Student: The target is a RiboL-PSP-HEPN domain-containing protein from Enterobacterales.

Target sequence: MGSVKSQMMEDEANEDMYEWIRGRASSDVEEGDDEWETLKIQYLNGSHVDYDDWDDVDYTEEIQWYSKEELAFPLFNKQMDEIRNSLTDNNSPIVLKMKFAYIVTLMESCLGDILIGTVFSDVYYLVNAMKKVPELSSTKLTLLEIHNSSDVVKKTVLMILGRVIYHKIDKVIDIYKNVLGEDTPESIKEKKENIKNIVMLRHDIVHRNGFDHAGKEIYITVEVYTKAVDDVVDFVQSMHEYAQWAKANYLFKDSEF

Starting nanobody, numbered sequentially along the chain: EVQLVESGGGLVQAGGSLRLSCAASGFTVSTAIMTWYRQAPGKEREWVAAIAIDGRTKYADSVKGRFTISRDNSKNTVYLQMNSLKPEDTAVYYCNVHYKDSRGYYRIYWGQGTQVTVSS

Predicted starting complex, target first:
């Protein structure tokens, strides 16, 4: 996946982080020092919002991209078809592990896109997110922040939701429930434990050098791979249908102003 | 098996009327949110009208006062009565359903669409 646009945005964010930290750290502090790492943690937790630059940043195009949330699942489904169809007569075990890990990445991206797109599709969902998502409801803005940007609320919501870890399945399901204002459907409840197992396997592939907690080497067979693709597609489809139901049902909800 | 079959489209002169029908099978229209969408060539699909489970209706601003959505539970069919048609109403009209099945699964289905053409 790794698009040129995604890498460029990551590089720009890292440069912004270094500038923010350098402006607050003592001049003799180097990257890796305790003060630097503390500031880095503060930056990553959202303390880095540079209020002097708020007026220069326009997230309108990014928000407009997410406002087409209905397109997230079709794109995801096409990508998963490509992953499913990438199997050959002769599949290297290491390549299967890499592709398996990417299945979870594609799921995370789609779940994030659906959620963020829903949040910006209507003020109802935006307010629900700000009230009921802990990372948002605990966020505070100074008067200077509000003065310096006419769209500081949406920018802050976008940045915080972009940092949610979308493979934390229980948390993501809770966020969806709180944002959508609809009970979690049975289809999601029935599937979530299997998805958590898939995520755990991906974690061991990526972070345990391909070995599980017991020190045993992980093997991804074609059968395990194919089932994971199918199970992840099925789960993400259920999450998509849940969001679409909420939007359809919302047309008839009373105003909550 | 769920099916939605639209009918009633055609060619009509501006100021005229058409009634679209969406015959449903595999679920009961009174237990579902039924929605009409339309898509003109080169444009994105747009929401037109919806009828809730309890029978409340909602309309896009562009069609309020001209279009009426209704349902006939005995025929398991939803209608879109389109009056005072304008050339900008020209589109393929789609019936859409959202319902919760007996297992608690949310389900979404689309019809094939029916062409409406309004000549000036």
């Amino acid at each position: 996946m790794g698009s040129v646009k995604s890498q460029m945005m990551e590089d720009e964010a890292n440069e912004d982080m270094y500038e923010w930290i350098r402006g607050r750290a003592s001049s003799d502090v180097e990257e890796g020092d305790d003060e630097w790492e503390t500031l880095k943690i503060q930056y990553l937790n959202g303390s880095h919002v540079d209020y002097d630059d708020w007026d220069d940043v326009d997230y309108t195009e990014e928000i407009q991209w997410y406002s087409k949330e209905e397109l997230a699942f079709p794109l995801f489904n096409k990508q998963m078809d490509e992953i499913r169809n990438s199997l050959t007569d002769n599949n290297s075990p290491i390549v299967l592990k890499m592709k398996f890990a990417y299945i979870v990445t594609l799921m995370e991206s789609c779940l994030g896109d659906i959620l963020i797109g829903t949040v910006f599709s209507d003020v109802y969902y935006l307010v629900n997110a700000m009230k009921k998502v802990p990372e948002l409801s605990s966020t505070k803005l100074t008067l200077l922040e509000i003065h310096n940007s006419s769209d500081v609320v949406k920018k802050t919501v976008l940045m915080i939701l972009g940092r949610v870890i979308y493979h934390k399945i229980d948390k993501v399901i809770d966020i969806y429930k709180n944002v959508l204002g609809e009970d979690t459907p049975e289809s999601i409840k029935e599937k979530k434990e299997n998805i958590k197992n898939i995520v755990m396997l991906r974690h061991d592939i990526v972070h345990r050098n391909g070995f599980d907690h017991a020190g045993k080497e992980i093997y991804i067979t074609v059968e395990v791979y194919t089932k994971a693709v199918d199970d992840v597609v099925d789960f993400v489809q259920s999450m998509h249908e849940y969001a679409q139901w909420a939007k359809a049902n919302y047309l008839f909800k009373d105003s909550e102003f | 098996e769920v099916q939605l079959v639209e009918s009633g489209g055609g060619l009509v002169q501006a100021g005229g009327s058409l009634r679209l029908s969406c015959a449903a099978s595999g679920f009961t229209v009174s237990t579902a949110i039924m929605t009409w969408y339309r898509q003109a060539p080169g444009k994105e699909r747009e929401w037109v009208a919806a009828i809730a489970i309890d029978g409340r209706t909602k309309y896009a601003d562009s069609v309020k006062g001209r279009f009426t959505i209704s349902r006939d539970n005995s025929k398991n069919t939803v209608y879109l009565q389109m009056n005072s048609l304008k050339p900008e109403d020209t589109a393929v009209y789609y019936c859409n359903v959202h319902y919760k099945d007996s297992r608690g699964y949310y389900r979404i289905y689309w019809g094939q669409g029916t062409q409406v053409t309004v000549s000036s």

Tutor: All structures and binding outcomes here are computed, not measured.

Student: What happens with Lys100 to Ile and Arg103 to Asn, both in the binder's CDR3?

Tutor: This mutant ranks far lower than the starting design, our incumbent. Lys100 only grazes the target's Trp245, while Arg103 forms a salt bridge with its Glu190. Asparagine lacks the charge for that pairing, but the mutant has no reliable pose, and neither edit can be blamed alone.

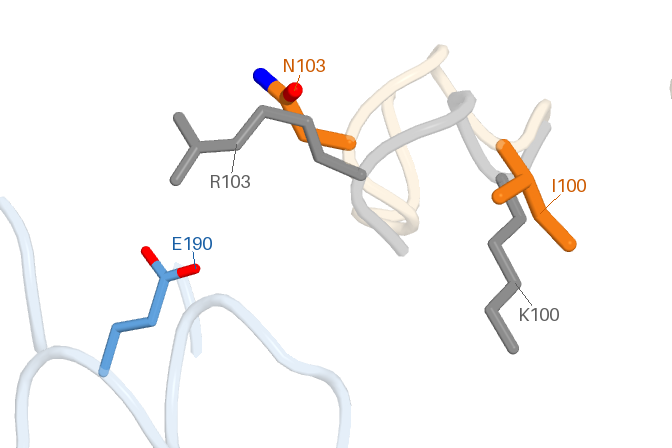
Lys100 to Ile and Arg103 to Asn overlaid on the earlier pose near Glu190, with old side chains gray, new ones orange and target residues blue. In every panel, a dashed line is a polar contact in that particular model; the text goes by what most predictions agree on, which may be fewer bonds.

Student: And Tyr99 to Leu, also in CDR3?

Tutor: The calculation strongly disfavors it. Tyr99 merely brushes the target's Trp245, yet with leucine the binder cannot be placed with confidence. So faint a contact doesn't explain the loss; perhaps the ring supports the loop's shape.

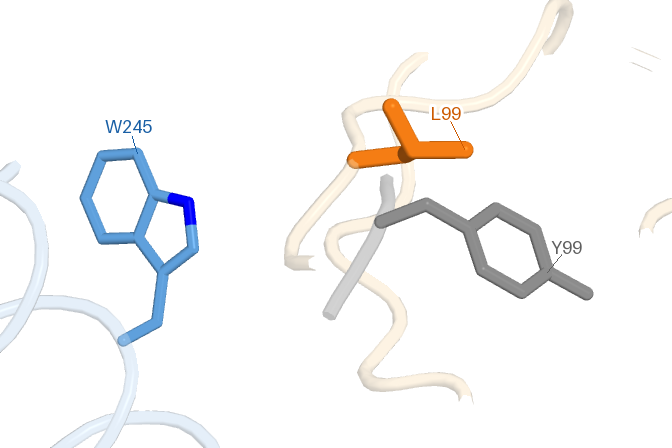
Tyr99 to Leu, with the target's Trp245.

Student: In CDR2, what about Arg56 to Leu with Lys58 to Trp?

Tutor: The modelled interaction gets much weaker. Both original residues rest against the target's Phe252; Arg56 also hydrogen-bonds to its backbone, and Lys58 reaches the target's Leu251. The mutant's placement is uncertain. Losing that hydrogen bond or crowding the site with tryptophan could each contribute.

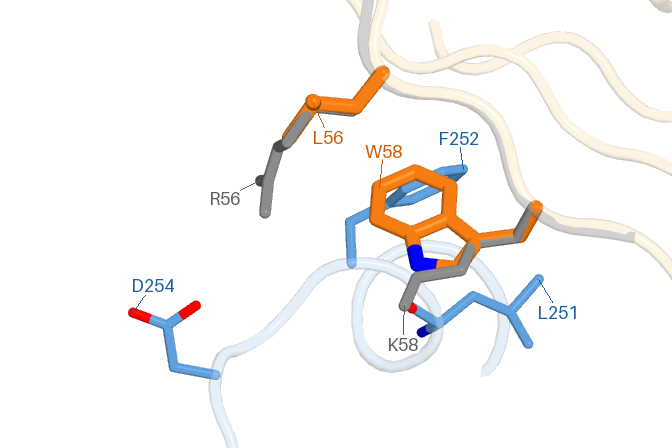
Arg56 to Leu and Lys58 to Trp on the earlier pose, near the target's Leu251, Phe252 and Asp254.

Student: How does Tyr106 to Pro fare in CDR3?

Tutor: It ranks about level, so the incumbent stays. Proline lies against the same target residues as tyrosine: Pro185, Glu241, Tyr242 and Trp245. The binder's Lys100 also settles onto Trp245. A compact nonpolar ring apparently serves here as well as an aromatic one.

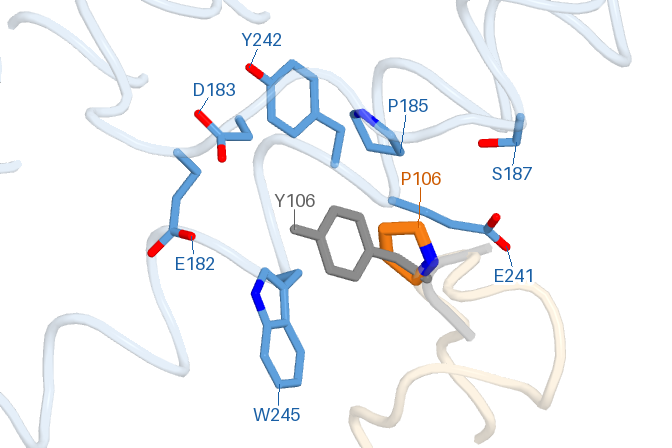
Tyr106 to Pro, with target residues including Pro185, Glu241, Tyr242 and Trp245.

Student: What does Tyr99 to Phe do?

Tutor: The ranking is essentially unchanged, and the edit is not kept. Phenylalanine skims the target's Trp245 as tyrosine does. Elsewhere, the binder's Tyr105 shifts its packing from the target's Glu190 to Lys191, and Arg103 loses its salt bridge. Set beside leucine, this suggests that the aromatic ring matters at 99 and the hydroxyl is dispensable.

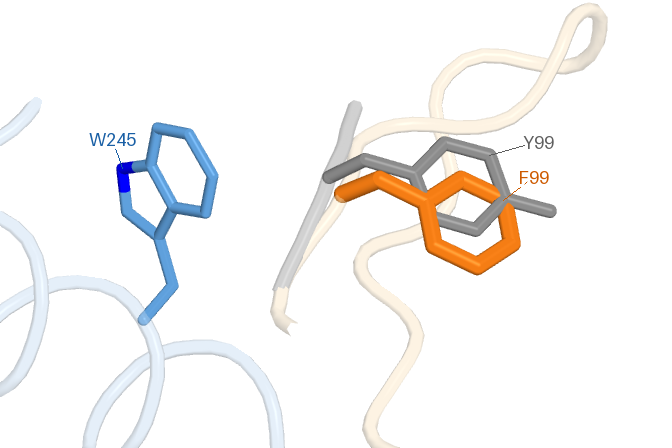
Tyr99 to Phe, with the target's Trp245.

Student: Suppose we combine Lys100 to Asp and Tyr105 to His in CDR3?

Tutor: That underperforms badly in silico. Tyr105 lies against the target's Ser187 and Glu190, hydrogen-bonding to the latter, while Lys100 contributes little direct contact. No dependable pose emerges for the mutant. Aspartate might be repelled by this acidic area, but the histidine's effect cannot be separated out.

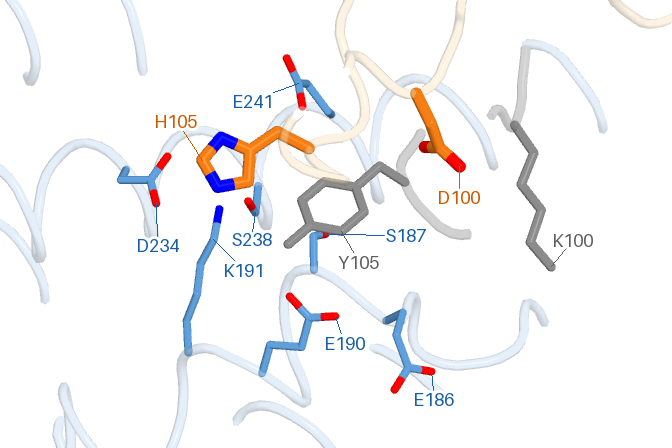
Lys100 to Asp and Tyr105 to His on the earlier pose, near target residues including Ser187, Glu190 and Glu241.

Student: And Tyr105 to Arg with Tyr106 to Trp?

Tutor: It ranks far below the incumbent, with no trustworthy placement to inspect. The tyrosines cover the target from Ser187 and Glu190 across to Trp245. Arginine could in principle pair with Glu190, but tryptophan may be too large for the niche around 106. Either edit could be responsible.

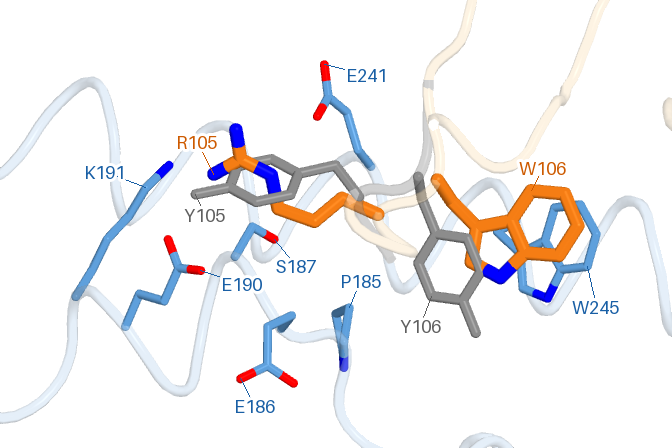
Tyr105 to Arg and Tyr106 to Trp on the earlier pose, near target residues including Pro185, Glu190 and Trp245.

Student: Back in CDR2, what about Ala50 to Leu?

Tutor: It is heavily disfavored by the calculation. Alanine's methyl group sits directly against the target's Phe252, and with leucine the pose becomes unreliable. There is probably no room for a larger side chain, even a hydrophobic one.

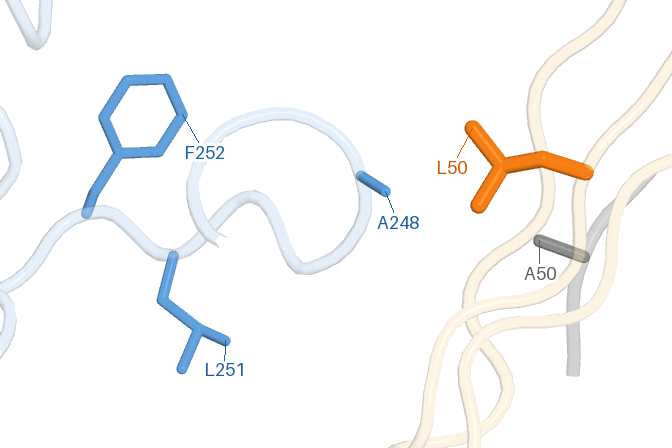
Ala50 to Leu, with the target's Ala248, Leu251 and Phe252.

Student: What comes of Arg56 to Phe?

Tutor: The modelled interaction gets weaker, and the placement is again doubtful. Arginine both lies along the target's Phe252 and hydrogen-bonds to its backbone. A phenylalanine side chain, like the earlier leucine, can pack but cannot donate that bond, which suggests the polar tip matters.

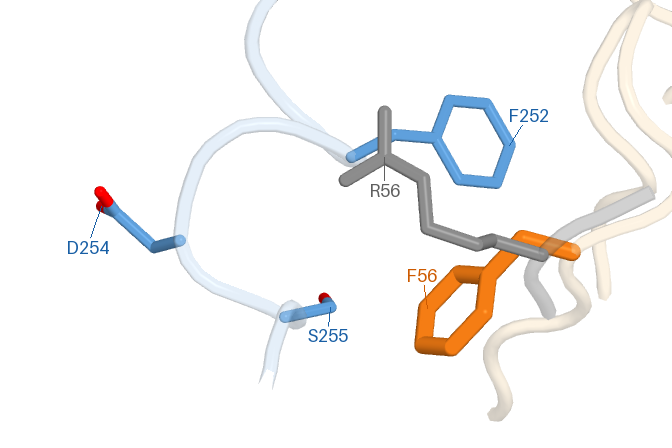
Arg56 to Phe, with the target's Phe252, Asp254 and Ser255.

Student: How about Tyr106 to Lys with Ile108 to Leu, in CDR3?

Tutor: The pair ranks much lower and yields no convincing pose. Ile108 rests on the target's Glu241 and Gln244, and leucine moves its branch point. Lysine brings a charge to the largely nonpolar niche that accepts tyrosine or proline. Both are plausible causes, neither tested alone.

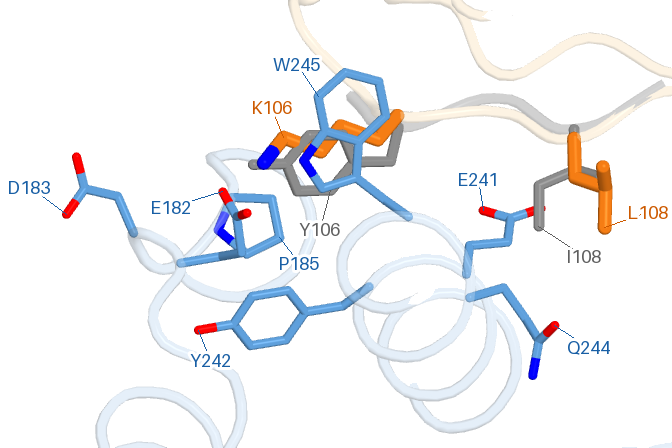
Tyr106 to Lys and Ile108 to Leu on the earlier pose, near target residues including Glu241, Gln244 and Trp245.

Student: And Thr57 to Val, in CDR2?

Tutor: The calculation has no real preference, so the starting design remains the incumbent. Both similarly shaped residues only graze the target's Phe252, though the binder's Tyr105 picks up contact with the target's Lys191. The threonine hydroxyl seems unimportant.

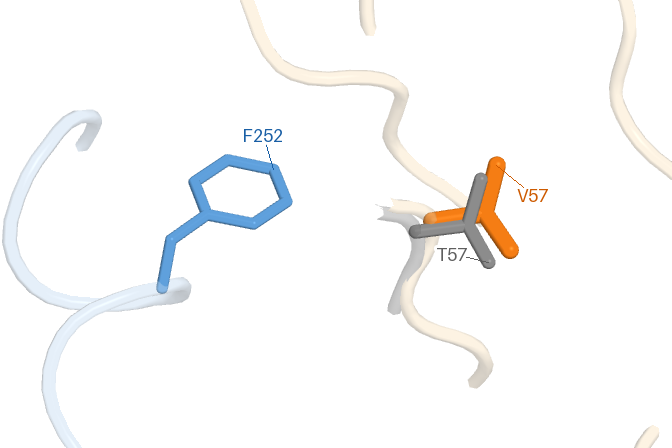
Thr57 to Val, with the target's Phe252.

Student: What about Lys58 to Arg with Tyr105 to Ser?

Tutor: This mutant outperforms the incumbent in silico and replaces it. Arg58 keeps lysine's contact with the target's Phe252 but not with Leu251. Ser105 gives up tyrosine's packing and its bond to the target's Glu190, hydrogen-bonding to Ser187 instead. Elsewhere, the binder's Ile33 gains contact with Phe252, Arg103 loses its salt bridge, and Arg107 forms one with the target's Glu241. The binder may be seating differently, though neither edit can claim the credit alone.

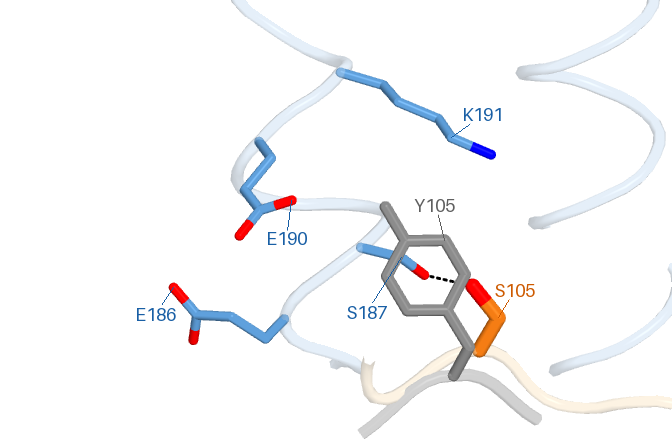
Tyr105 to Ser, with the target's Glu186, Ser187, Glu190 and Lys191.

Student: From there, what do Ser105 to Phe and Ile108 to Arg do?

Tutor: They rank far lower, leaving the pose unresolved. Phenylalanine cannot make serine's hydrogen bond to the target's Ser187, and arginine is much longer than the isoleucine resting on Glu241 and Gln244. Since tyrosine fits at 105 in the starting design, crowding at 108 is plausible, but unproven.

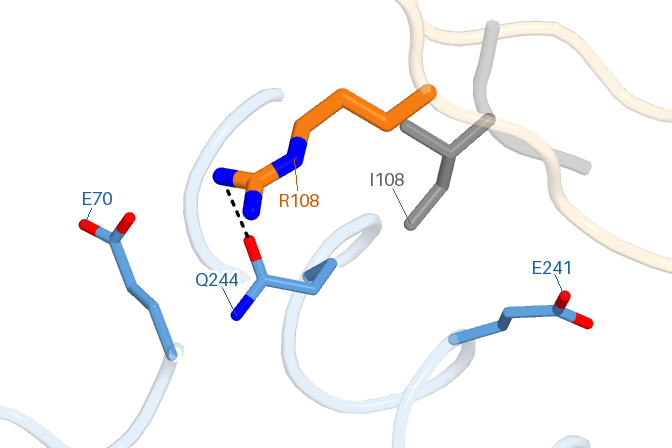
Ile108 to Arg, with the target's Glu70, Glu241 and Gln244.

Student: And His98 to Asn, in CDR3?

Tutor: The calculation favors it, making this the incumbent. Histidine touches the target's Gln244, Trp245 and Ala248; asparagine keeps the latter two. No new contact explains the gain, although a smaller polar residue may fit more easily against this helix.

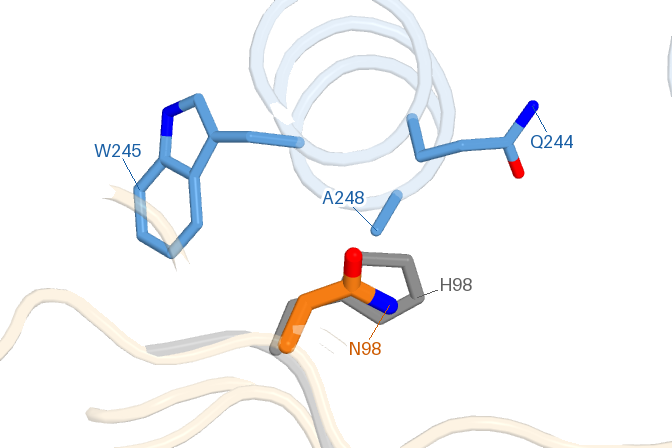
His98 to Asn, with the target's Gln244, Trp245 and Ala248.

Student: What happens with Thr57 to Trp and Ile108 to Thr?

Tutor: The modelled interaction gets stronger, and both edits carry forward. Despite its size, Trp57 still only brushes the target's Phe252, while Thr108 retains isoleucine's contacts with Glu241 and Gln244. Threonine may suit those polar neighbors better, but the contacts don't reveal which edit helps.

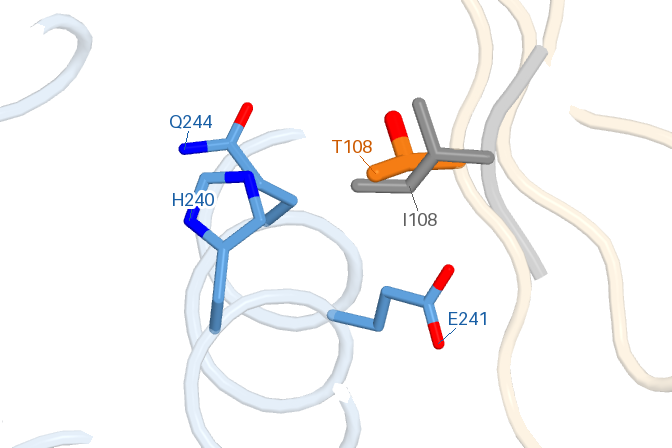
Ile108 to Thr, with the target's His240, Glu241 and Gln244.

Student: Which design is best overall?

Tutor: That last mutant, which ranks far higher than the start and has a confidently predicted interface. It carries Thr57 to Trp, Lys58 to Arg, His98 to Asn, Tyr105 to Ser and Ile108 to Thr.

Final sequence: EVQLVESGGGLVQAGGSLRLSCAASGFTVSTAIMTWYRQAPGKEREWVAAIAIDGRWRYADSVKGRFTISRDNSKNTVYLQMNSLKPEDTAVYYCNVNYKDSRGSYRTYWGQGTQVTVSS

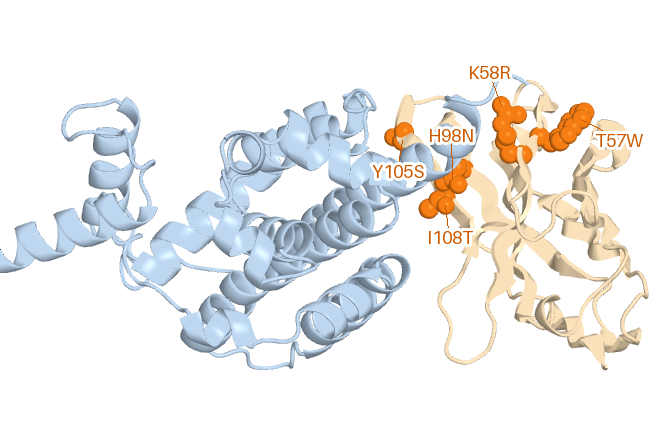
The final complex, with the target pale blue, the binder pale orange and side chains that differ from the start as orange spheres.

Student: So what does this target want from a binder?

Tutor: The predictions favor covering its helical stretch from Glu241 to Phe252. At one end, the binder's small Ala50 and Ala52 meet Phe252, and Trp47 meets Leu251. Arg56 and Arg58 flank Phe252, hydrogen-bonding in the final model to the backbones of Phe252 and Leu251, respectively.

In the middle, hydrophobic Ile33 and compact, polar Asn98 cover the target's Trp245 and Ala248. Further along, the binder wants a ring at 106, tyrosine or proline, and a positive Arg107 opposite the target's Glu241. Small polar residues at 105 and 108 are favored, though each arrives with another edit. Position 99 seems to need an aromatic ring, whereas 57 is permissive and the salt bridge to the target's Glu190 is expendable.

The calculations argue against added bulk at 50, a hydrophobic replacement for Arg56 and leucine at 99. Tryptophan or lysine at 106, arginine at 108 and replacements for Lys100 also warrant caution, although that evidence comes only from paired edits.